Biochemist: The target is an EndoU domain-containing protein from Moraxella bovoculi, possibly just one domain of it: MSSHIFYLFPEDWSDEKIINATIQVGNTRSIATRPRDNATLHQFQIDGINIEVIKIGDNVTSSYPCGNNCTSLEDFIK

The starting design is a 92-residue minibinder: MKRKEMLEEIRQEGERIQNARPDGEGKSLEEMKDPDMRLLERMREYVNEYGSEEMKEEFRKKEARIREAEKKDDYSLLFILVMALLRFVLQN

Predicted starting complex, target first:
């Protein structure tokens, strides 16, 4: 929990489930846009897993389960 | 290098990659690929040295998909698949 700073998707998720979940989260309305590079922040829960996706245009640059440690809007827009 | 030590280095490299991605650090998508591909190479070395034949076969299939994504410049899929492969390696 607090000793985990590196989250992995559930081990019973297939590669395709990870890909589809990433696409689904990235298709949600962004909660913030970063001024320096226009990256968009997306956070959504899939099957009880909080997932954070960051995109530049249509390209996913980050996708990971963030648990209770998802990037805050304040931290993202700096 | 001992098996556990090599696996811990791989885990730490994956952690570093995942933690750097949110910031972006001014890198292009192509530049973000280099750490991903280096991690892939380290995982291949680990699997070749310590993996079962079943693990090696599954690794080859997954690696082939990553190489195809690289060829198509699909950096999103490349990153996602490298991290999914890391999960597979850490759990076997």

Where do they meet?

Structural biologist: The site spans the target's loop around F6 to W13, a helix carrying D15, E16 and I19, the R34 and R36 region, and strands including I54 and N59 to Y64. Binder helices 1 and 4 provide most of the contact. All structures and binding effects here are computed estimates that only experiments could confirm.

Biochemist: Binder E15, in helix 1, rests on target F6, and L90, in helix 4, grazes F6 and L8. I claim E15→V/L90→Q binds better than the starting design. Agree?

Structural biologist: Disagree; it is predicted to bind worse. V15 still meets F6, but Q90 makes no lasting contact. Polar glutamine may suit that hydrophobic patch poorly, though either edit could be responsible.

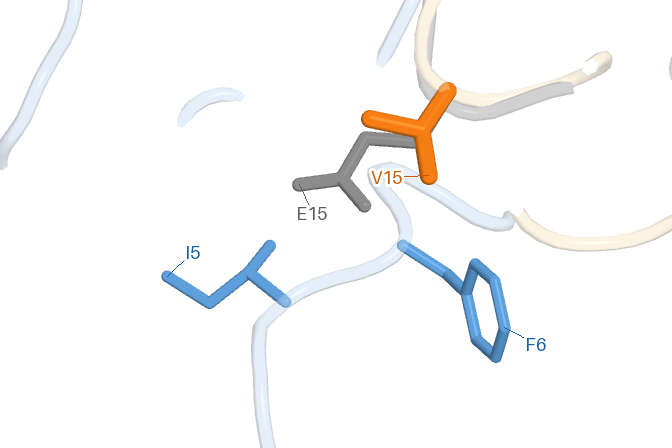
E15→V beside target I5 and F6, with the old side chain gray, the new one orange and target residues blue. Throughout, dashed lines are the polar contacts of just the one model drawn; the text goes by what most predictions agree on, which may be fewer bonds.

Biochemist: Binder Q18 touches target F6 and Y64 and hydrogen-bonds to Y7's backbone. R87, in helix 4, touches L8, bonds to the P10 and W13 backbones and forms a salt bridge with D15. Does Q18→V/R87→L weaken binding?

Structural biologist: Yes, greatly, in the prediction. V18 lies against target I5 and Y64, and L87 against F6. Neither side chain can hydrogen-bond, so losing those polar anchors is the likely cost.

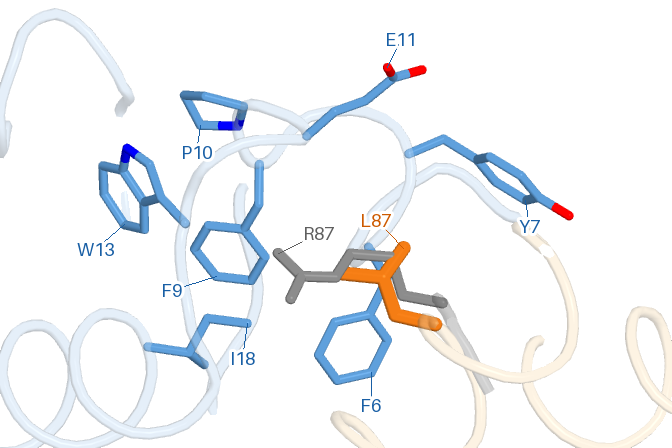
R87→L with target F6, Y7, F9 to E11, W13 and I18.

Biochemist: Binder D23 holds target R36 by a salt bridge and a backbone hydrogen bond. S76, in helix 4, sits against V60 and bonds to its backbone. Could D23→R/S76→N weaken the interaction?

Structural biologist: Yes, it is expected to weaken it greatly. R23 keeps only the backbone bond and brings positive charge near target R36. N76 adds contacts with D58 and N59, yet may be too large here.

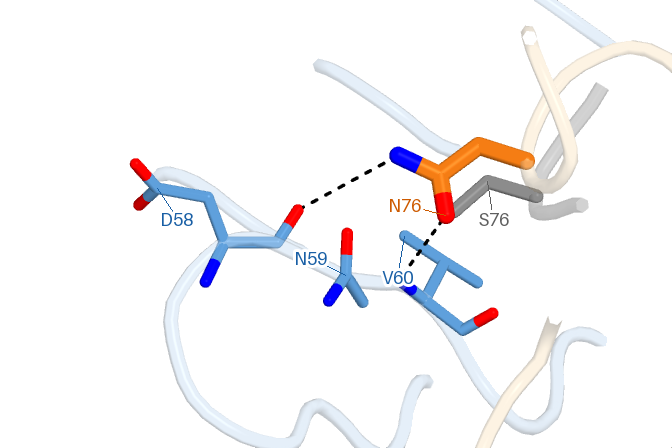
S76→N with target D58, N59 and V60.

Biochemist: Binder R21, in helix 1, lies against target T61 and S62 and bonds to T61's backbone. If R21→N were the only difference, would binding remain the same?

Structural biologist: No, predicted binding decreases. N21 keeps the same partners and the hydrogen bond, so the contacts don't explain the loss.

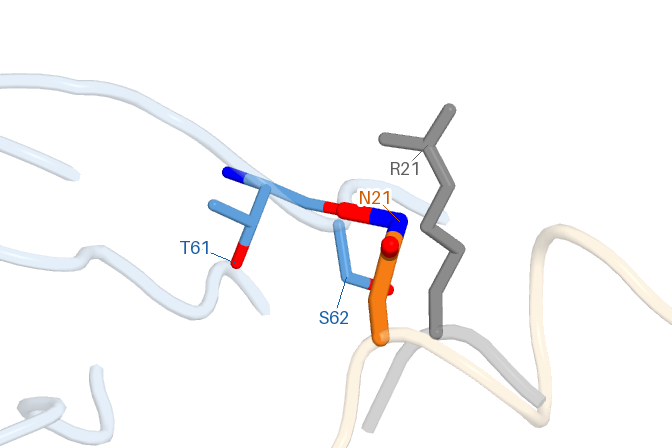
R21→N with target T61 and S62.

Biochemist: Binder G14 only brushes target F6, and D23 pairs with R36. Explain what G14→I/D23→K does.

Structural biologist: It impairs modelled binding. I14 settles on target F6, but binder E15 loses F6, and Q18 loses Y7 and Y64. K23 gives up the salt bridge. Crowding in helix 1 and repulsion from target R36 are both plausible.

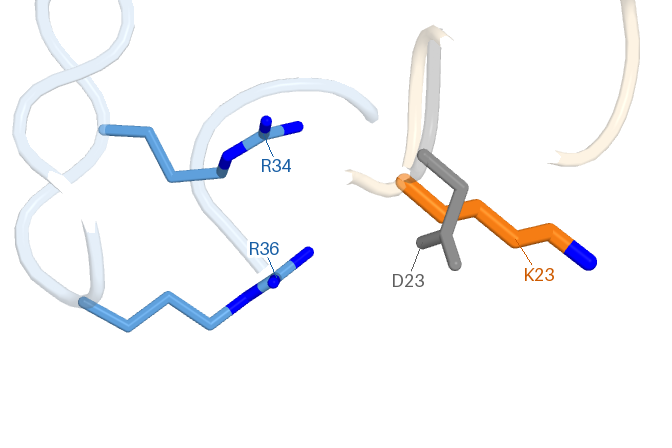
D23→K with target R34 and R36.

Biochemist: Binder Q18 reaches target F6, Y7 and Y64, while N19 skims I5. I claim Q18→N/N19→G is the better binder. Agree?

Structural biologist: Disagree; the prediction is worse. N18 hardly reaches the target, G19 has no stable contact, and binder R11 and M83 leave target F6. Asparagine is probably too short, and glycine may loosen the helix.

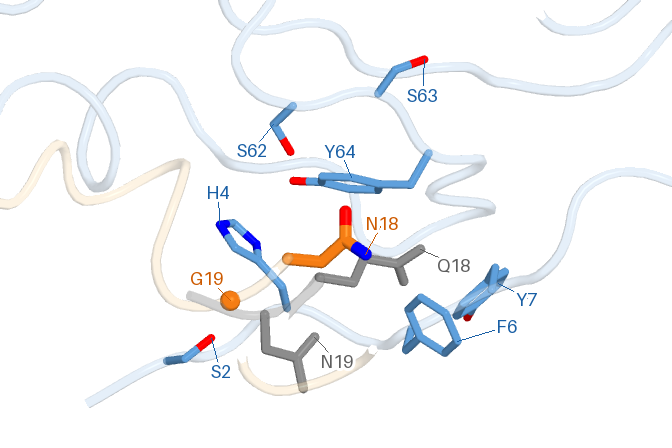
Q18→N/N19→G with target S2, H4, F6, Y7 and S62 to Y64.

Biochemist: Binder E15 touches target F6, R21 holds T61 and S62, and Q91, in helix 4, touches E11. Does E15→D/R21→S/Q91→M weaken binding?

Structural biologist: Yes, by the computation. The binder shifts position. D15 on the binder bonds to target Y7, S21 to R34 and T61, and M91 stays on E11. Binder R11 and residue 15 both leave target F6, and P22 loses its bond to R34, so the new bonds may merely replace better contacts.

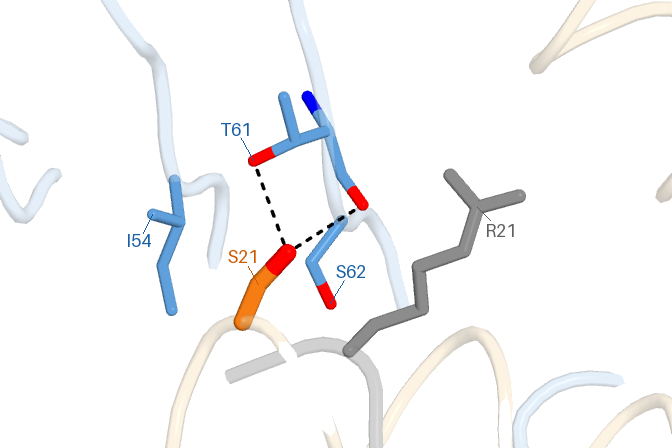
R21→S with target I54, T61 and S62.

Biochemist: Binder R21 bonds to target T61 and S76 to V60, while P22 rests on I54 and bonds through its backbone to R34. Could R21→D/P22→S/S76→F weaken the interaction?

Structural biologist: Yes, a large loss is predicted. D21 turns to target S62 and Y64, S22 makes only glancing contact, and F76 lies against I19, T22, I23 and V60. The hydrogen bonds to T61, R34 and V60 disappear, which the added hydrophobic contact apparently cannot offset.

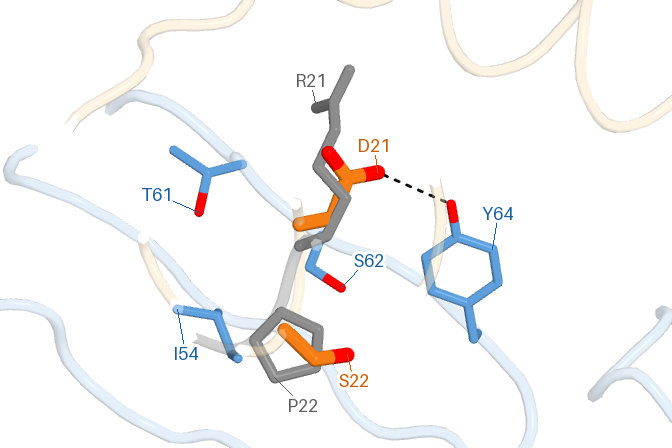
P22→S/R21→D with target I54, T61, S62 and Y64.

Biochemist: Binder G24, in the loop after helix 1, has no steady partner, and Q91 touches target E11. With only G24→N/Q91→F changed, would binding remain the same?

Structural biologist: No, it is predicted to increase, making this the current lead. N24 hydrogen-bonds to target R36, although binder D23 loses its backbone bond there. F91 stays on target E11, offering a broader nonpolar face. Either edit could supply the gain.

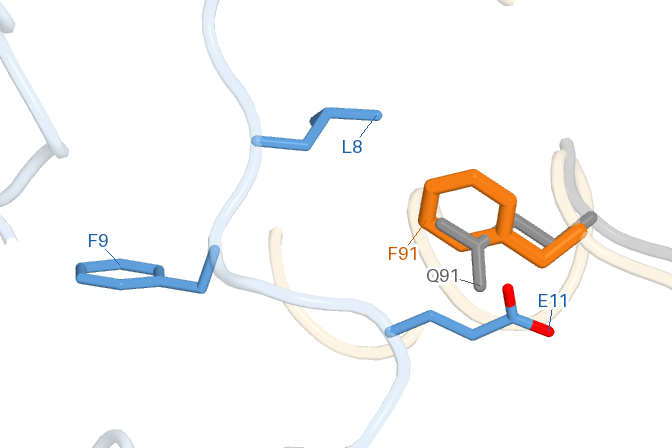
Q91→F with target L8, F9 and E11.

Biochemist: Binder R65, in helix 3, forms a salt bridge with target E16, and F91 lies on E11. Explain what R65→A/F91→I does to the current lead.

Structural biologist: It impairs computed binding. A65 loses touch with the target, while I91 keeps E11. The missing salt bridge is a likely cause, but the smaller side chain at 91 may contribute.

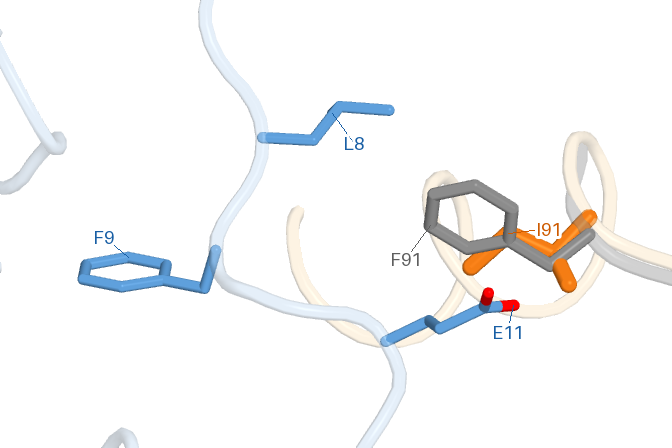
F91→I with target L8, F9 and E11.

Biochemist: Binder P22 touches target I54 and bonds to R34. I claim P22→R binds better than the current lead. Agree?

Structural biologist: Agree; it is predicted to bind better and becomes the current lead. R22 keeps both contacts, and the backbones of binder D23 and N24 now bond to target R36. Removing proline's constraint may let this stretch settle. The gain comes despite losing D23's salt bridge and Q18's bond to target Y7, so neither seems essential.

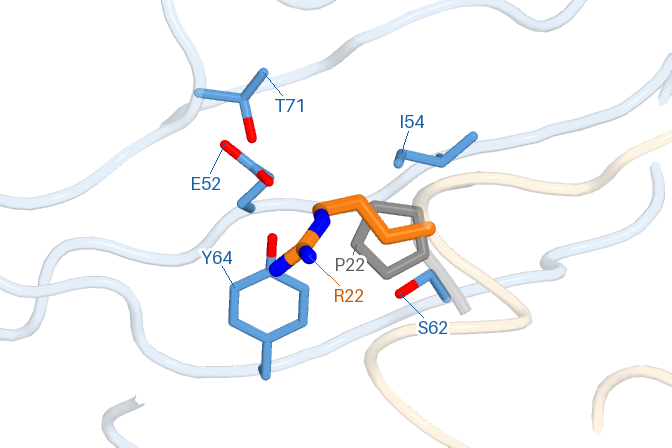
P22→R with target E52, I54, S62, Y64 and T71.

Biochemist: Binder N24 now bonds to target R36, S76 bonds to V60, and F91 covers L8 and E11. Does N24→D/S76→L/F91→D weaken binding?

Structural biologist: Yes, severely, in the model. D24 gains salt bridges with target R34 and R36 but sits near D37, and D91 faces E11, so both meet like charges. L76 touches V60 and S62 without the hydrogen bond. Every larger residue at 76 has come with a large predicted loss, though never as a lone edit.

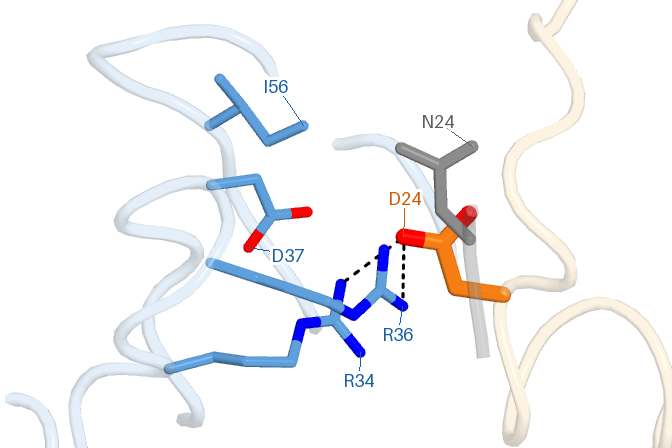
N24→D with target R34, R36, D37 and I56.

Biochemist: Binder Q18 touches target F6 and Y64, and R22 holds R34 and I54. R87 touches L8, F9 and I18, bonds to the P10, E11 and W13 backbones, and pairs with D15. Could Q18→Y/R22→E/R87→T weaken the interaction?

Structural biologist: Yes, it is expected to be far weaker, and the binder repositions. Y18 keeps its neighbors and bonds to target P65's backbone, but E22 disengages and T87 only skims the loop. Threonine is probably too short to replace that arginine's network.

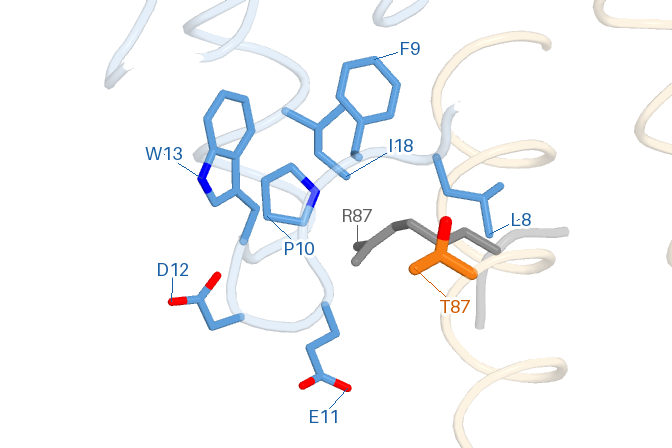
R87→T with target L8 to W13 and I18.

Biochemist: Binder R21 bonds to target T61, R22 to R34, and R87 to the loop and D15. With only R21→I/R22→E/R87→K changed, would binding remain the same?

Structural biologist: No, predicted binding decreases. I21 moves to target I54, E22 is left with faint contacts, and binder residues 23 and 24 lose their bonds to R36. K87 keeps the loop's backbone bonds but misses D15. That partial mimicry may explain a smaller loss than with leucine or threonine, though the accompanying edits differ.

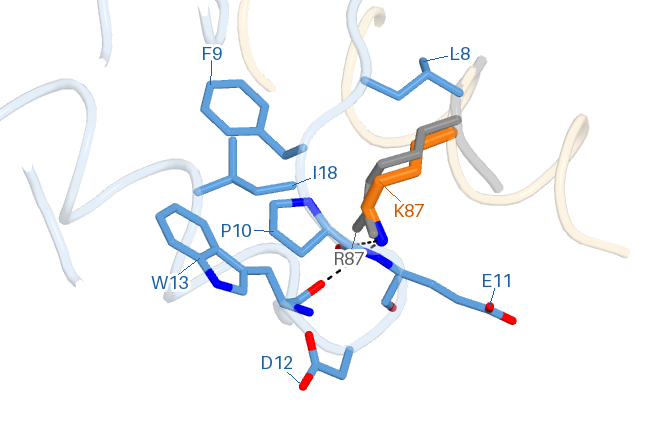
R87→K with target L8 to W13 and I18.

Biochemist: In helix 2, binder L29 touches target N59 and M32 touches T61. Explain what L29→F/M32→F does.

Structural biologist: It impairs predicted binding. F29 retains N59, but F32 loses contact. Rigid rings may fit this polar strand less well than flexible aliphatic chains.

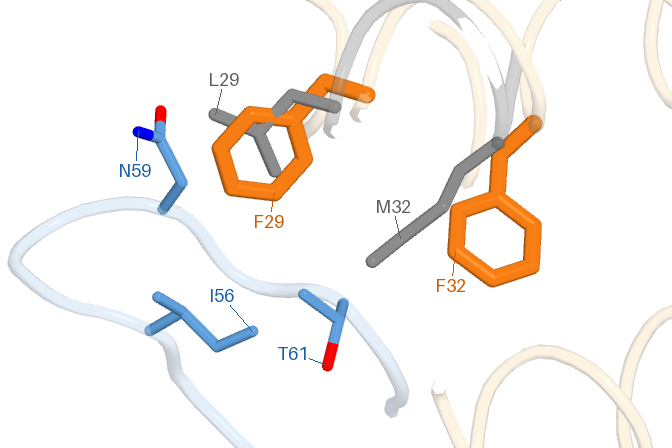
L29→F/M32→F with target I56, N59 and T61.

Biochemist: Binder K62, in helix 3, forms a salt bridge with target D15. I claim K62→E binds better than the current lead. Agree?

Structural biologist: Disagree; it is computed to bind worse. E62 places a negative charge beside target D15. With no other edit present, swapping attraction for repulsion is the likely explanation.

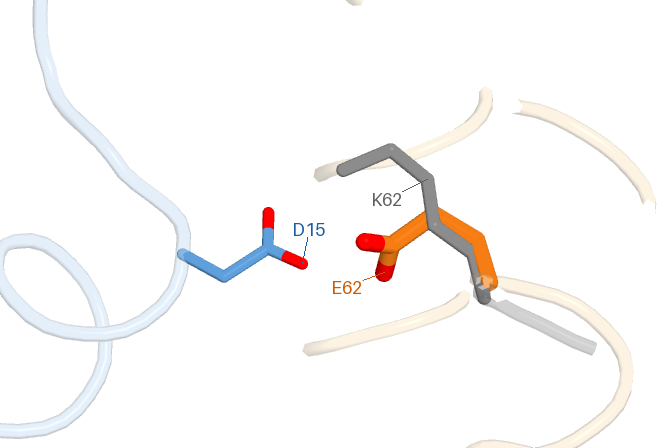
K62→E with target D15.

Biochemist: Binder E25, in the loop, forms a salt bridge with target R36. In helix 4, F79 lies on T61 and S62, while L85 has no regular target contact. Does E25→H/F79→Y/L85→A weaken binding?

Structural biologist: No, it is predicted to strengthen it, and these edits are kept. H25 lies against target R36 and hydrogen-bonds to it. Y79 spans V60 to S63 and bonds to S63's backbone, while binder R22 gains a backbone bond to S62. A85 stays off the interface. Tyrosine's hydroxyl plausibly suits the strand's backbone, but no edit is tested alone.

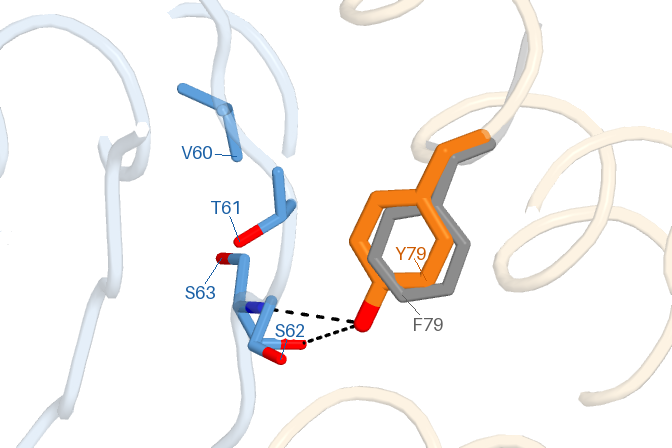
F79→Y with target V60, T61, S62 and S63.

Biochemist: Which design is best overall?

Structural biologist: That one, carrying P22→R/G24→N/E25→H/F79→Y/L85→A/Q91→F. It is predicted to bind far better than the start, with a confidently modelled interface: MKRKEMLEEIRQEGERIQNARRDNHGKSLEEMKDPDMRLLERMREYVNEYGSEEMKEEFRKKEARIREAEKKDDYSLLYILVMAALRFVLFN

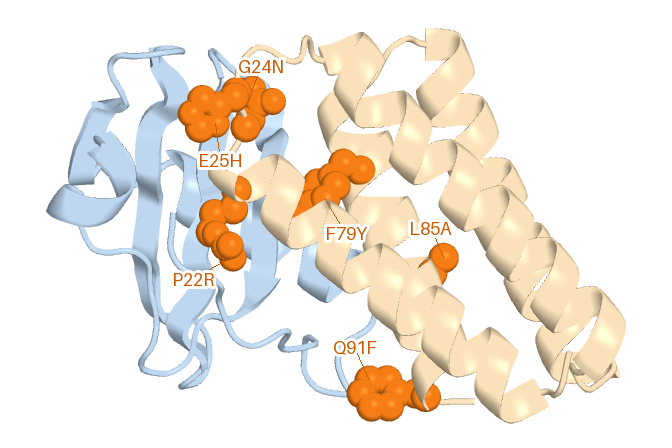
The final complex, with the target pale blue, the binder pale orange and side chains that differ from the start as orange spheres.

Biochemist: So what does this target want from a binder?

Structural biologist: The predictions favor positive charge toward its acidic helix: binder K62 for target D15, R65 for E16, and R87 for both D15 and the nearby loop backbone. Along the target's strands, they favor arginine at binder 21 and 22, a small hydrogen-bonding serine at 76 and tyrosine at 79, with N24 and H25 offering polar contacts to target R36.

Target F6 is best left covered by binder R11, E15, Q18, M83 and L86, target L8 by L90 and F91, and target I19 by L77 and I80.

The predictions disfavor acids at binder 62 or 91, positive charge at 23, bulk at 76, aromatic rings at 29 and 32 together, and shorter side chains at 18, 21 or 87. Single edits support K62, R21 and R22; the other preferences rest on combined edits or modelled contacts and are less certain.